Tuning a minibinder against an archaeal endonuclease

The starting design is a 93-residue minibinder of helices and strands, set against an endonuclease from the TACK group of archaea.

Target sequence: MHGDTDARRDGVRAHHRIAERYPTIRWAFKWRDFMISGVPDGITDNFVYEFKTTKNRFLLNYMKPVAFTQADLYAHFFRRPMKRVQIYLRETGEILTWMEYADEENARSTLEKFREHKYIK

Starting binder: MDEEELEELEEDIERVLRRIARSLKRLFEESSDEEEVELTEEVQEQLDEFADLMEQIQEYLPADLYEFDVDGENVVVFFNDDGSFMIIIPDPQ

The two are predicted to dock like this:
């Protein structure tokens, strides 16, 4: 199946228009036997911020774990205790928001699982 | 995009990722055991090249998470709607 270019463009526009604005930084980190580079959508003294879009509540079931894991990883690397995650539902315009302690075990276990994977399929 | 074009794109992505991995490894070595470093202009240019290639792959195989085999190691990329990404590169010692 081909990608949905309209959905990606809609997501970029929604991110620009709707996402909360926080300062952010681009760094590289070395953690155990991994090198990581990325730019969180926002970073404050207390939390990292991640904004995602998806079409509807059905697809949210798949997007939320990805968004939470990405936020947990950023919180681990940037040493912030909390994560703030928002997911915009394009079909309805609804914005779902979570403000939670970062899940350190999820971050660590996810990195270990990545060590075992090989290819895009 | 046909199968040959996809294979060429994946090979280009692998080459850029390999360069990024070498550049990051060098950057950490030069930083005397620093666990966090600011990116150089060279690494940022390599990441920009990677981003351009990923735009092409995303049109063909859209996903929020990608895995690539680079010299037998599993490189993982979380891709955001705005084109930004987090890249995780194994650096076995």

The binder pairs backbone to backbone with the target in two places: its first strand runs beside target Ala28 and Lys30, and its fourth beside target Met35 and Ser37. Its first helix rests on the same sheet, while side chains from its third and fourth strands reach the target's helices.

All structures and binding changes here come from computation, with nothing measured. Each mutant alters the parent, the best binder so far.

The first mutant combines p.Leu39Lys and p.Phe78Lys. Binder Leu39 lies in a loop against target Arg26, Trp27 and Ala28, and Phe78, on the third strand, sits among target Val66, Gln70, Leu73 and Phe114. Predicted affinity falls steeply, and no reliable complex emerges. Putting charges on two largely nonpolar patches is probably costly, though the blame cannot be divided.

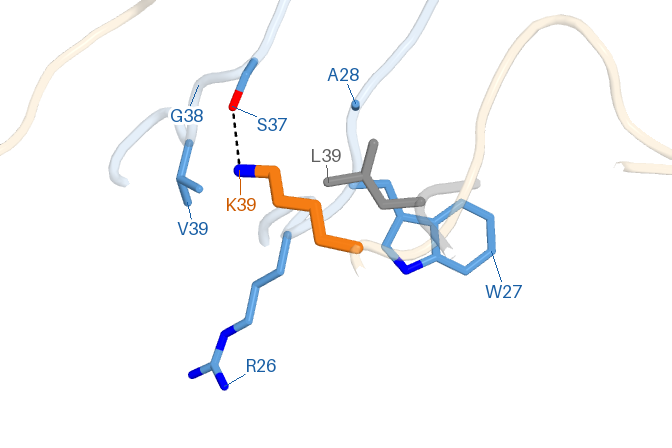
The p.Leu39Lys site near target Arg26, Trp27 and Ala28, with the old side chain gray, the new one orange and target residues blue. These views use one predicted model apiece and draw its polar contacts as dashes; the text counts only contacts that most of the models share.

Next come p.Lys25Asn, where the first helix grazes target Met35, and p.Val76Met, where the third strand meets target Phe114. The mutant ranks far worse. Both new residues touch those same partners, but binder Asp81 loses its hydrogen bond to the backbone of target Thr53. The local contacts do not explain so large a drop.

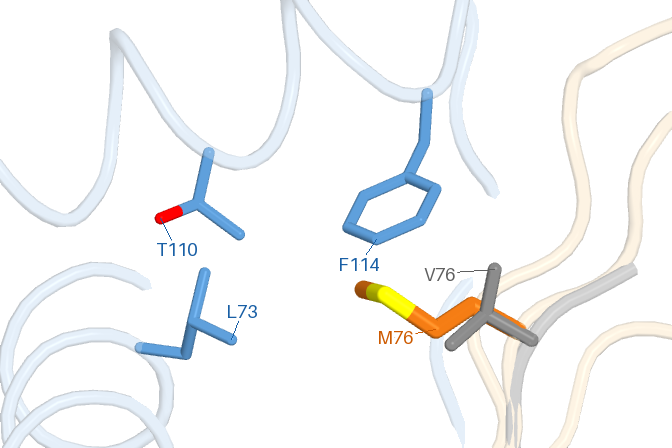
The p.Val76Met site with target Leu73, Thr110 and Phe114.

The mutation p.Leu39Trp revisits the leucine beside target Arg26 to Ala28, while p.Phe85Ala trims a fourth-strand ring that only brushes target Ser37 to Val39 and Tyr74. Predicted affinity rises, and this mutant becomes the parent. Trp39 keeps target Arg26 and Trp27 and extends to Ser37, Gly38 and Val39. The smaller Ala85 may leave room for it, but neither mutation can be credited alone.

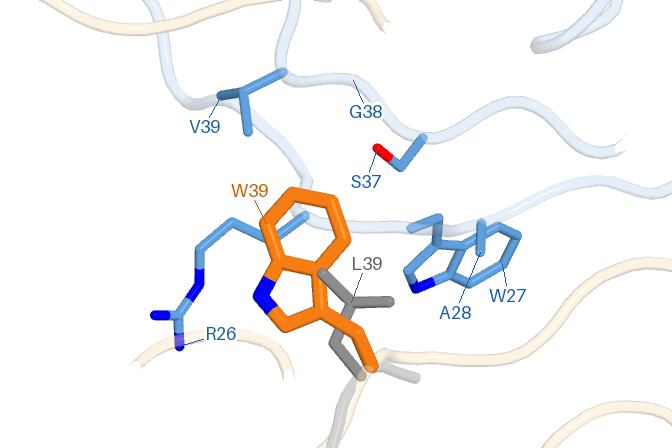
The p.Leu39Trp site with target Arg26 to Ala28 and Ser37 to Val39.

In this parent, second-helix Glu59 forms a salt bridge with target Arg8, and Phe78 fills its patch between the target's helices. With p.Glu59Gln and p.Phe78Leu, the design ranks lower. The bridge disappears, and Leu78 only skims target Gln70 and Leu73. Leucine is hydrophobic but probably too small to stand in for the ring.

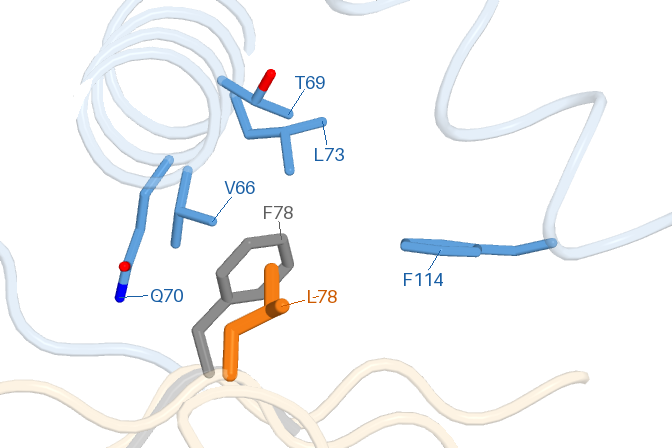
The p.Phe78Leu site with target Val66, Thr69, Gln70, Leu73 and Phe114.

Third-strand Asn74 touches target His117 and hydrogen-bonds to Tyr119, while Ala85 makes little contact. The pair p.Asn74Pro and p.Ala85Phe is disfavored by the calculation. Pro74 lies against target His117 and Lys118 without the hydrogen bond, and Phe85 adds no firm contact. Proline suits strands poorly, and the restored ring may crowd Trp39.

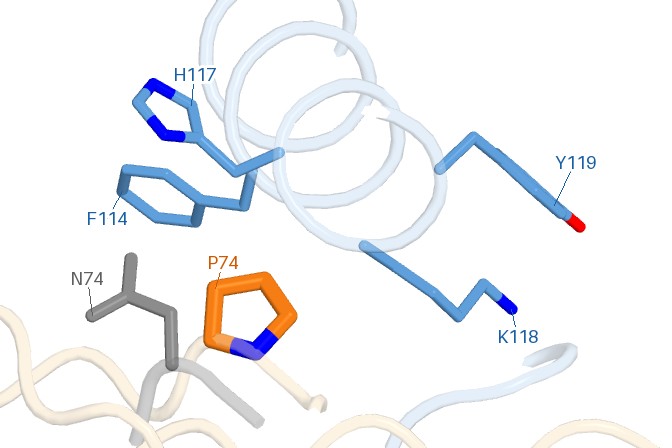
The p.Asn74Pro site with target Phe114, His117, Lys118 and Tyr119.

Two neighbors change in p.Glu38Met and p.Trp39Arg, the first touching target Trp27 and the second spanning Arg26 to Trp27 and Ser37 to Val39. Predicted affinity falls. Met38 covers target Arg26 to Ala28, but Arg39 finds no lasting partner, and the backbone bonds to target Ala28 and Lys30 are lost. A positive charge near target Arg26 may unsettle the strand pairing.

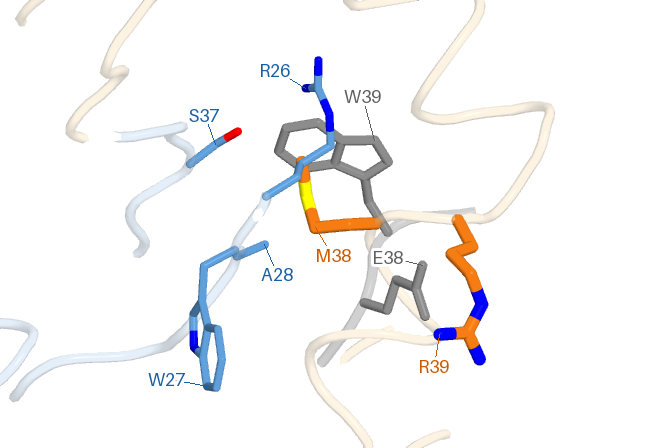
The p.Trp39Arg and p.Glu38Met sites with target Arg26, Trp27, Ala28 and Ser37, the old binder overlaid on the new pose.

Another mutant takes Trp39 off the target's sheet with p.Trp39Gly and alters the ring beside target Leu73 and Phe114 with p.Phe78His. It ranks far lower, with no dependable binding pose. Glycine offers no side chain and histidine is smaller and more polar, so both sites probably lose hydrophobic burial.

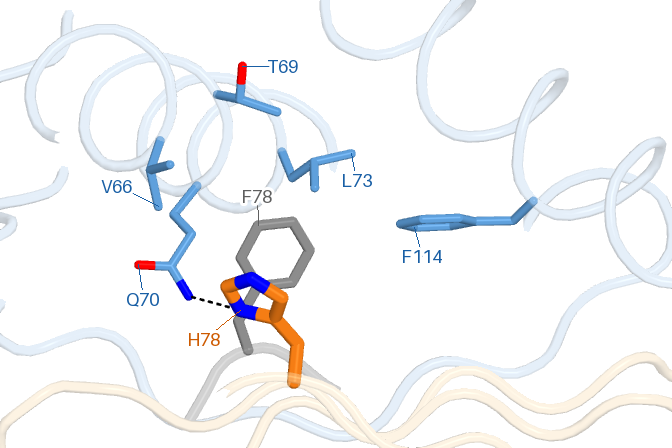
The p.Phe78His site with target Val66, Thr69, Gln70, Leu73 and Phe114.

With p.Trp39Leu, the same tryptophan reverts, and p.Asp69Ala shortens a second-strand residue touching target Tyr119. Predicted affinity is essentially unchanged, so the parent stays. Ala69 loses contact, while Leu39 returns to target Arg26 to Ala28 and adds a backbone bond to Arg26. Leucine seems to serve about as well as tryptophan, hinting that Ala85 contributed to the earlier gain.

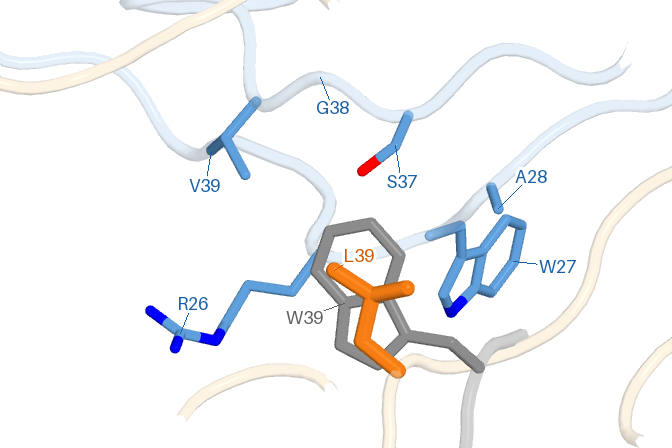
The p.Trp39Leu site with target Arg26 to Ala28 and Ser37 to Val39.

First-helix Leu24 rests on target Met35, and fourth-strand Met86 reaches target Ile36, Leu73 and Tyr74. The calculation strongly disfavors p.Leu24Val with p.Met86Val and cannot place the binder with confidence. Short, branched valine may fail to reach either surface.

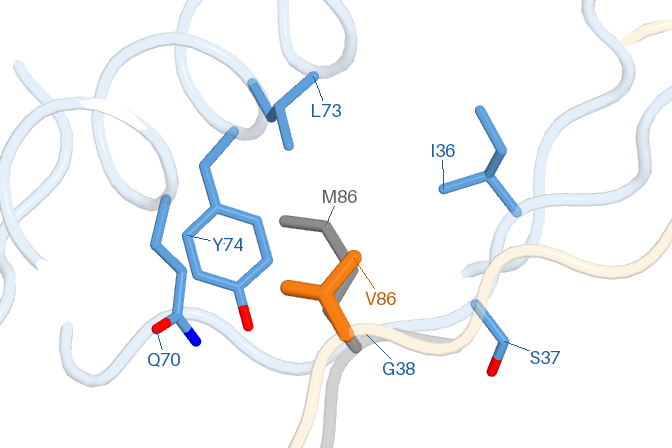
The p.Met86Val site with target Ile36, Ser37, Gly38, Gln70, Leu73 and Tyr74.

Then come p.Glu35Trp, at a loop residue whose backbone bonds to target Lys30, and p.Asp69Met, at the contact with target Tyr119. The ranking holds about level. Trp35 keeps the backbone bond, which needs no particular side chain, and Met69 makes no stable contact. The Tyr119 contact again looks dispensable.

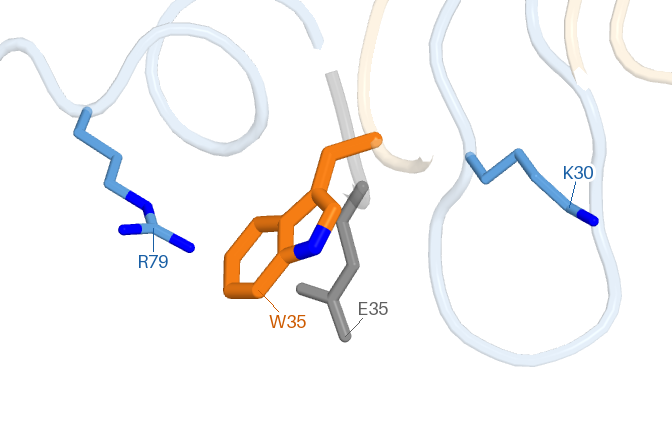
The p.Glu35Trp site with target Lys30 and Arg79.

The mutation p.Asn74Asp charges the residue beside target His117 and Tyr119, and p.Ile89Leu reshapes a fourth-strand residue that pairs with and leans on target Met35. This mutant ranks worse. Asp74 bonds to target His117 and forms a salt bridge with Lys121, and Leu89 keeps its predecessor's contacts, though binder Lys25 slips off target Met35. The cause is unclear, but a new salt bridge evidently guarantees no gain.

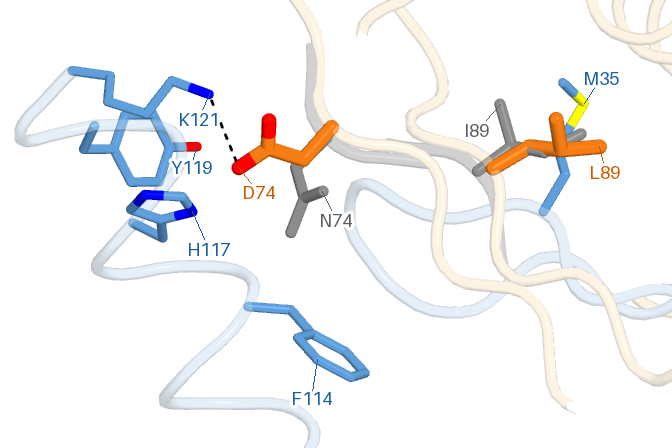
The p.Asn74Asp and p.Ile89Leu sites with target Met35, Phe114, His117, Tyr119 and Lys121.

Second-helix Gln44 hydrogen-bonds to target Arg26, and Met86 sits against target Ile36, Leu73 and Tyr74. After p.Gln44Glu and p.Met86Leu, predicted affinity hardly moves. Glu44 only grazes Arg26 despite their opposite charges. Leu86 gives up Ile36 but holds Leu73 and Tyr74, apparently enough for this pocket.

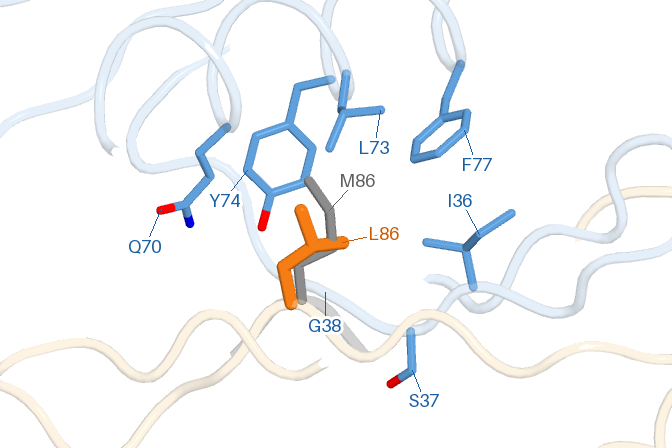
The p.Met86Leu site with target Ile36, Gln70, Leu73, Tyr74 and Phe77.

The next mutant pairs p.Glu36Ser, on the first strand against target Trp27 and Phe29, with p.Trp39Leu at the sheet contact next door. The calculation shows no clear preference. Ser36 still touches both aromatics, and Leu39 settles on target Arg26 to Ala28, supporting the idea that either hydrophobic residue works here.

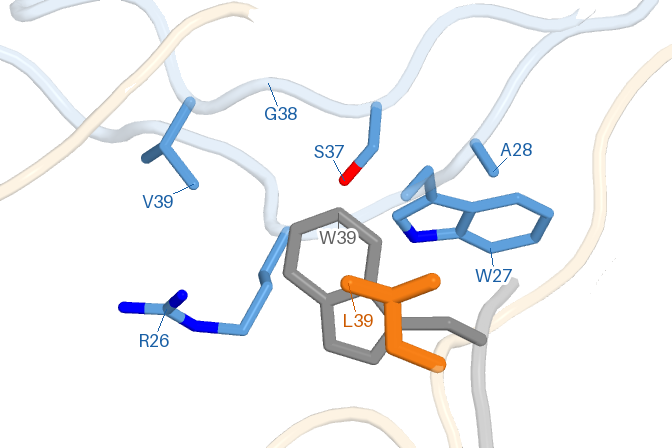
The p.Trp39Leu site with target Arg26 to Ala28 and Ser37 to Val39.

Gln44, the partner of target Arg26, changes again in p.Gln44Arg, joined by p.Glu73Trp at a third-strand residue just brushing target Tyr119. The design ranks about the same. Arg44 puts a like charge near Arg26, and Trp73 finds nothing to hold. Both positions are probably peripheral enough to tolerate this.

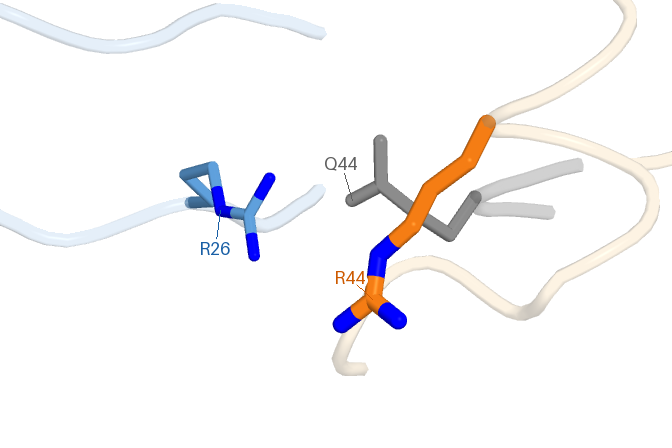
The p.Gln44Arg site with target Arg26.

Loop residue Glu34 has no regular target partner, and fourth-strand Ile87 bonds through its backbone to target Ser37. The combination of p.Glu34Arg and p.Ile87Leu is favored by the calculation and becomes the parent. Arg34 remains free, Leu87 keeps the backbone bond, and the bridge from binder Glu59 to target Arg8 is lost. These contacts leave the gain unexplained.

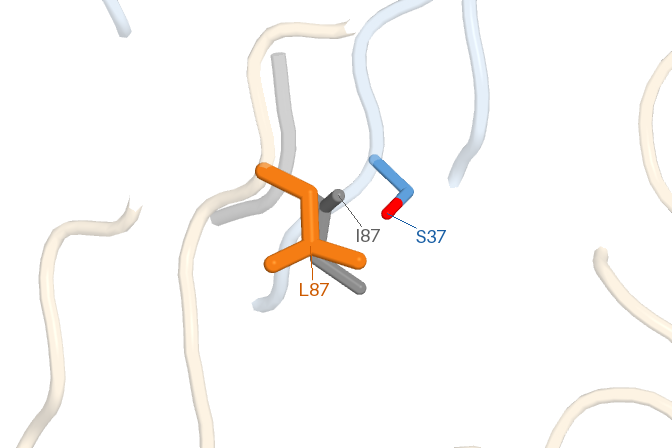
The p.Ile87Leu site with target Ser37.

Now second-strand Glu67 hydrogen-bonds to target His117, and Met86 touches target Ile36, Leu73, Tyr74 and Phe77. With p.Glu67Gln and p.Met86Trp, predicted affinity falls sharply and the pose becomes uncertain. Glutamine can still hydrogen-bond, so the likelier cause is a tryptophan too bulky for the pocket.

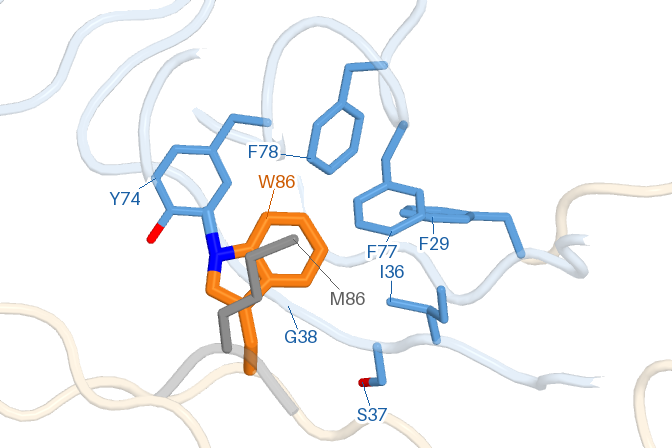
The p.Met86Trp site with target Phe29, Ile36, Tyr74, Phe77 and Phe78.

The mutation p.Asp33Asn neutralizes a loop residue with no consistent contact, and p.Val76Phe enlarges the one facing target Phe114. The ranking barely shifts. Asn33 stays unengaged and Phe76 meets the same ring, while binder Ile88 loses target Leu111. Since this bulk fits, size alone is unlikely to explain the earlier drop with Met76.

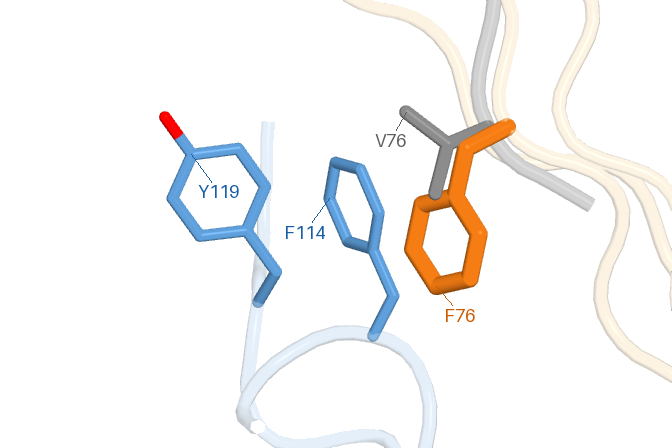
The p.Val76Phe site with target Phe114 and Tyr119.

First-helix Phe28 covers target Ala28, Phe29, Lys30 and Met35, and Leu87 pairs with target Ser37. Introducing p.Phe28Leu and p.Leu87Lys gives a lower rank. Leu28 keeps the same partners and Lys87 keeps the pairing, but the backbone bond to target Lys30 moves from binder Glu35 to Arg34. The smaller side chain may let that loop shift, though the new charge could also contribute.

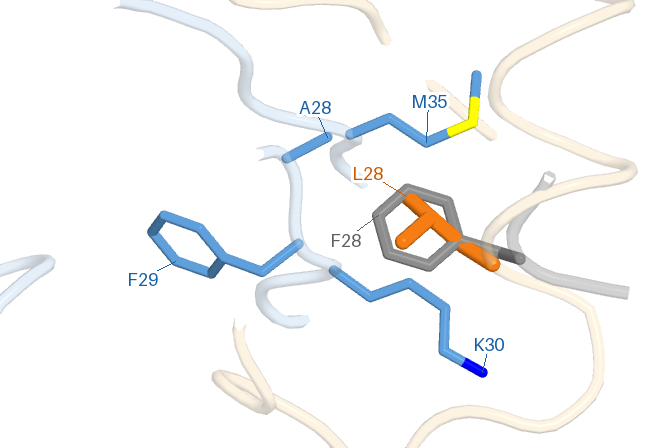
The p.Phe28Leu site with target Ala28, Phe29, Lys30 and Met35.

The same ring changes in p.Phe28Val, alongside p.Asp69Gly, at a residue that in this parent forms a salt bridge with target Lys121. Predicted affinity falls. Val28 reaches only target Ala28 and Phe29, Gly69 loses the bridge, and binder Glu35 again loses its backbone bond. Both replacements of Phe28 suggest the ring supports this edge, although glycine may also loosen the second strand.

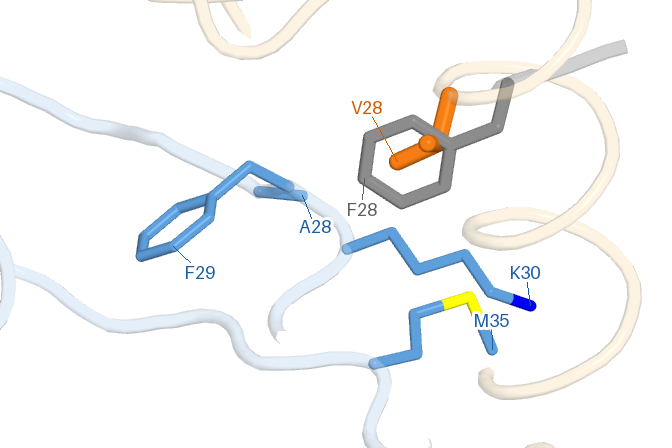
The p.Phe28Val site with target Ala28, Phe29, Lys30 and Met35.

The best design overall carries p.Glu34Arg, p.Leu39Trp, p.Phe85Ala and p.Ile87Leu. It ranks higher than the start, with a confidently predicted interface.

Final binder: MDEEELEELEEDIERVLRRIARSLKRLFEESSDREEVEWTEEVQEQLDEFADLMEQIQEYLPADLYEFDVDGENVVVFFNDDGSAMLIIPDPQ

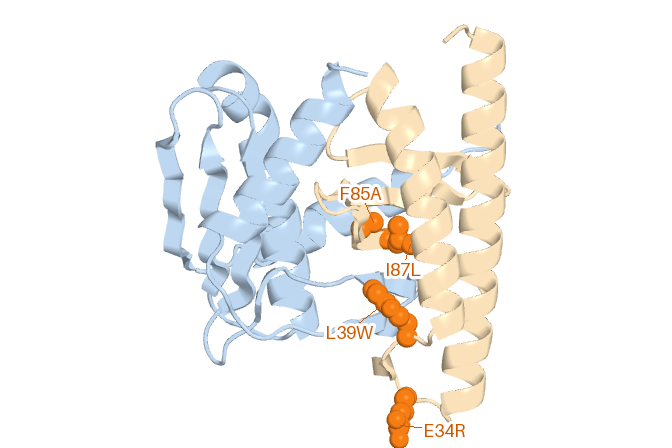
The final complex, with the target pale blue, the binder pale orange and side chains that differ from the start as orange spheres.

For this target, the predictions favor backbone pairing along two stretches, binder 35 and 37 with target Lys30 and Ala28, and binder 87 and 89 with target Ser37 and Met35, backed by well-fitted hydrophobic side chains. Every mutant changed two residues, so preferences at single positions remain inferences.

The calculation prefers phenylalanine at binder 78, near target Leu73 and Phe114, and at 28, over target Ala28 to Lys30 and Met35. It accepts methionine or leucine at 86, against target Leu73 and Tyr74, and tryptophan or leucine at 39, beside target Arg26 and Trp27, with alanine at 85. Asparagine is the best supported choice at 74, near target His117. Binder Ile88 also sits in a hydrophobic patch but was never varied.

The choices to avoid are smaller or polar residues at 78, smaller ones at 28, valine or tryptophan at 86, and glycine or a positive charge at 39. Peripheral positions such as 44 and 73 look tolerant, and extra salt bridges do not reliably raise predicted affinity.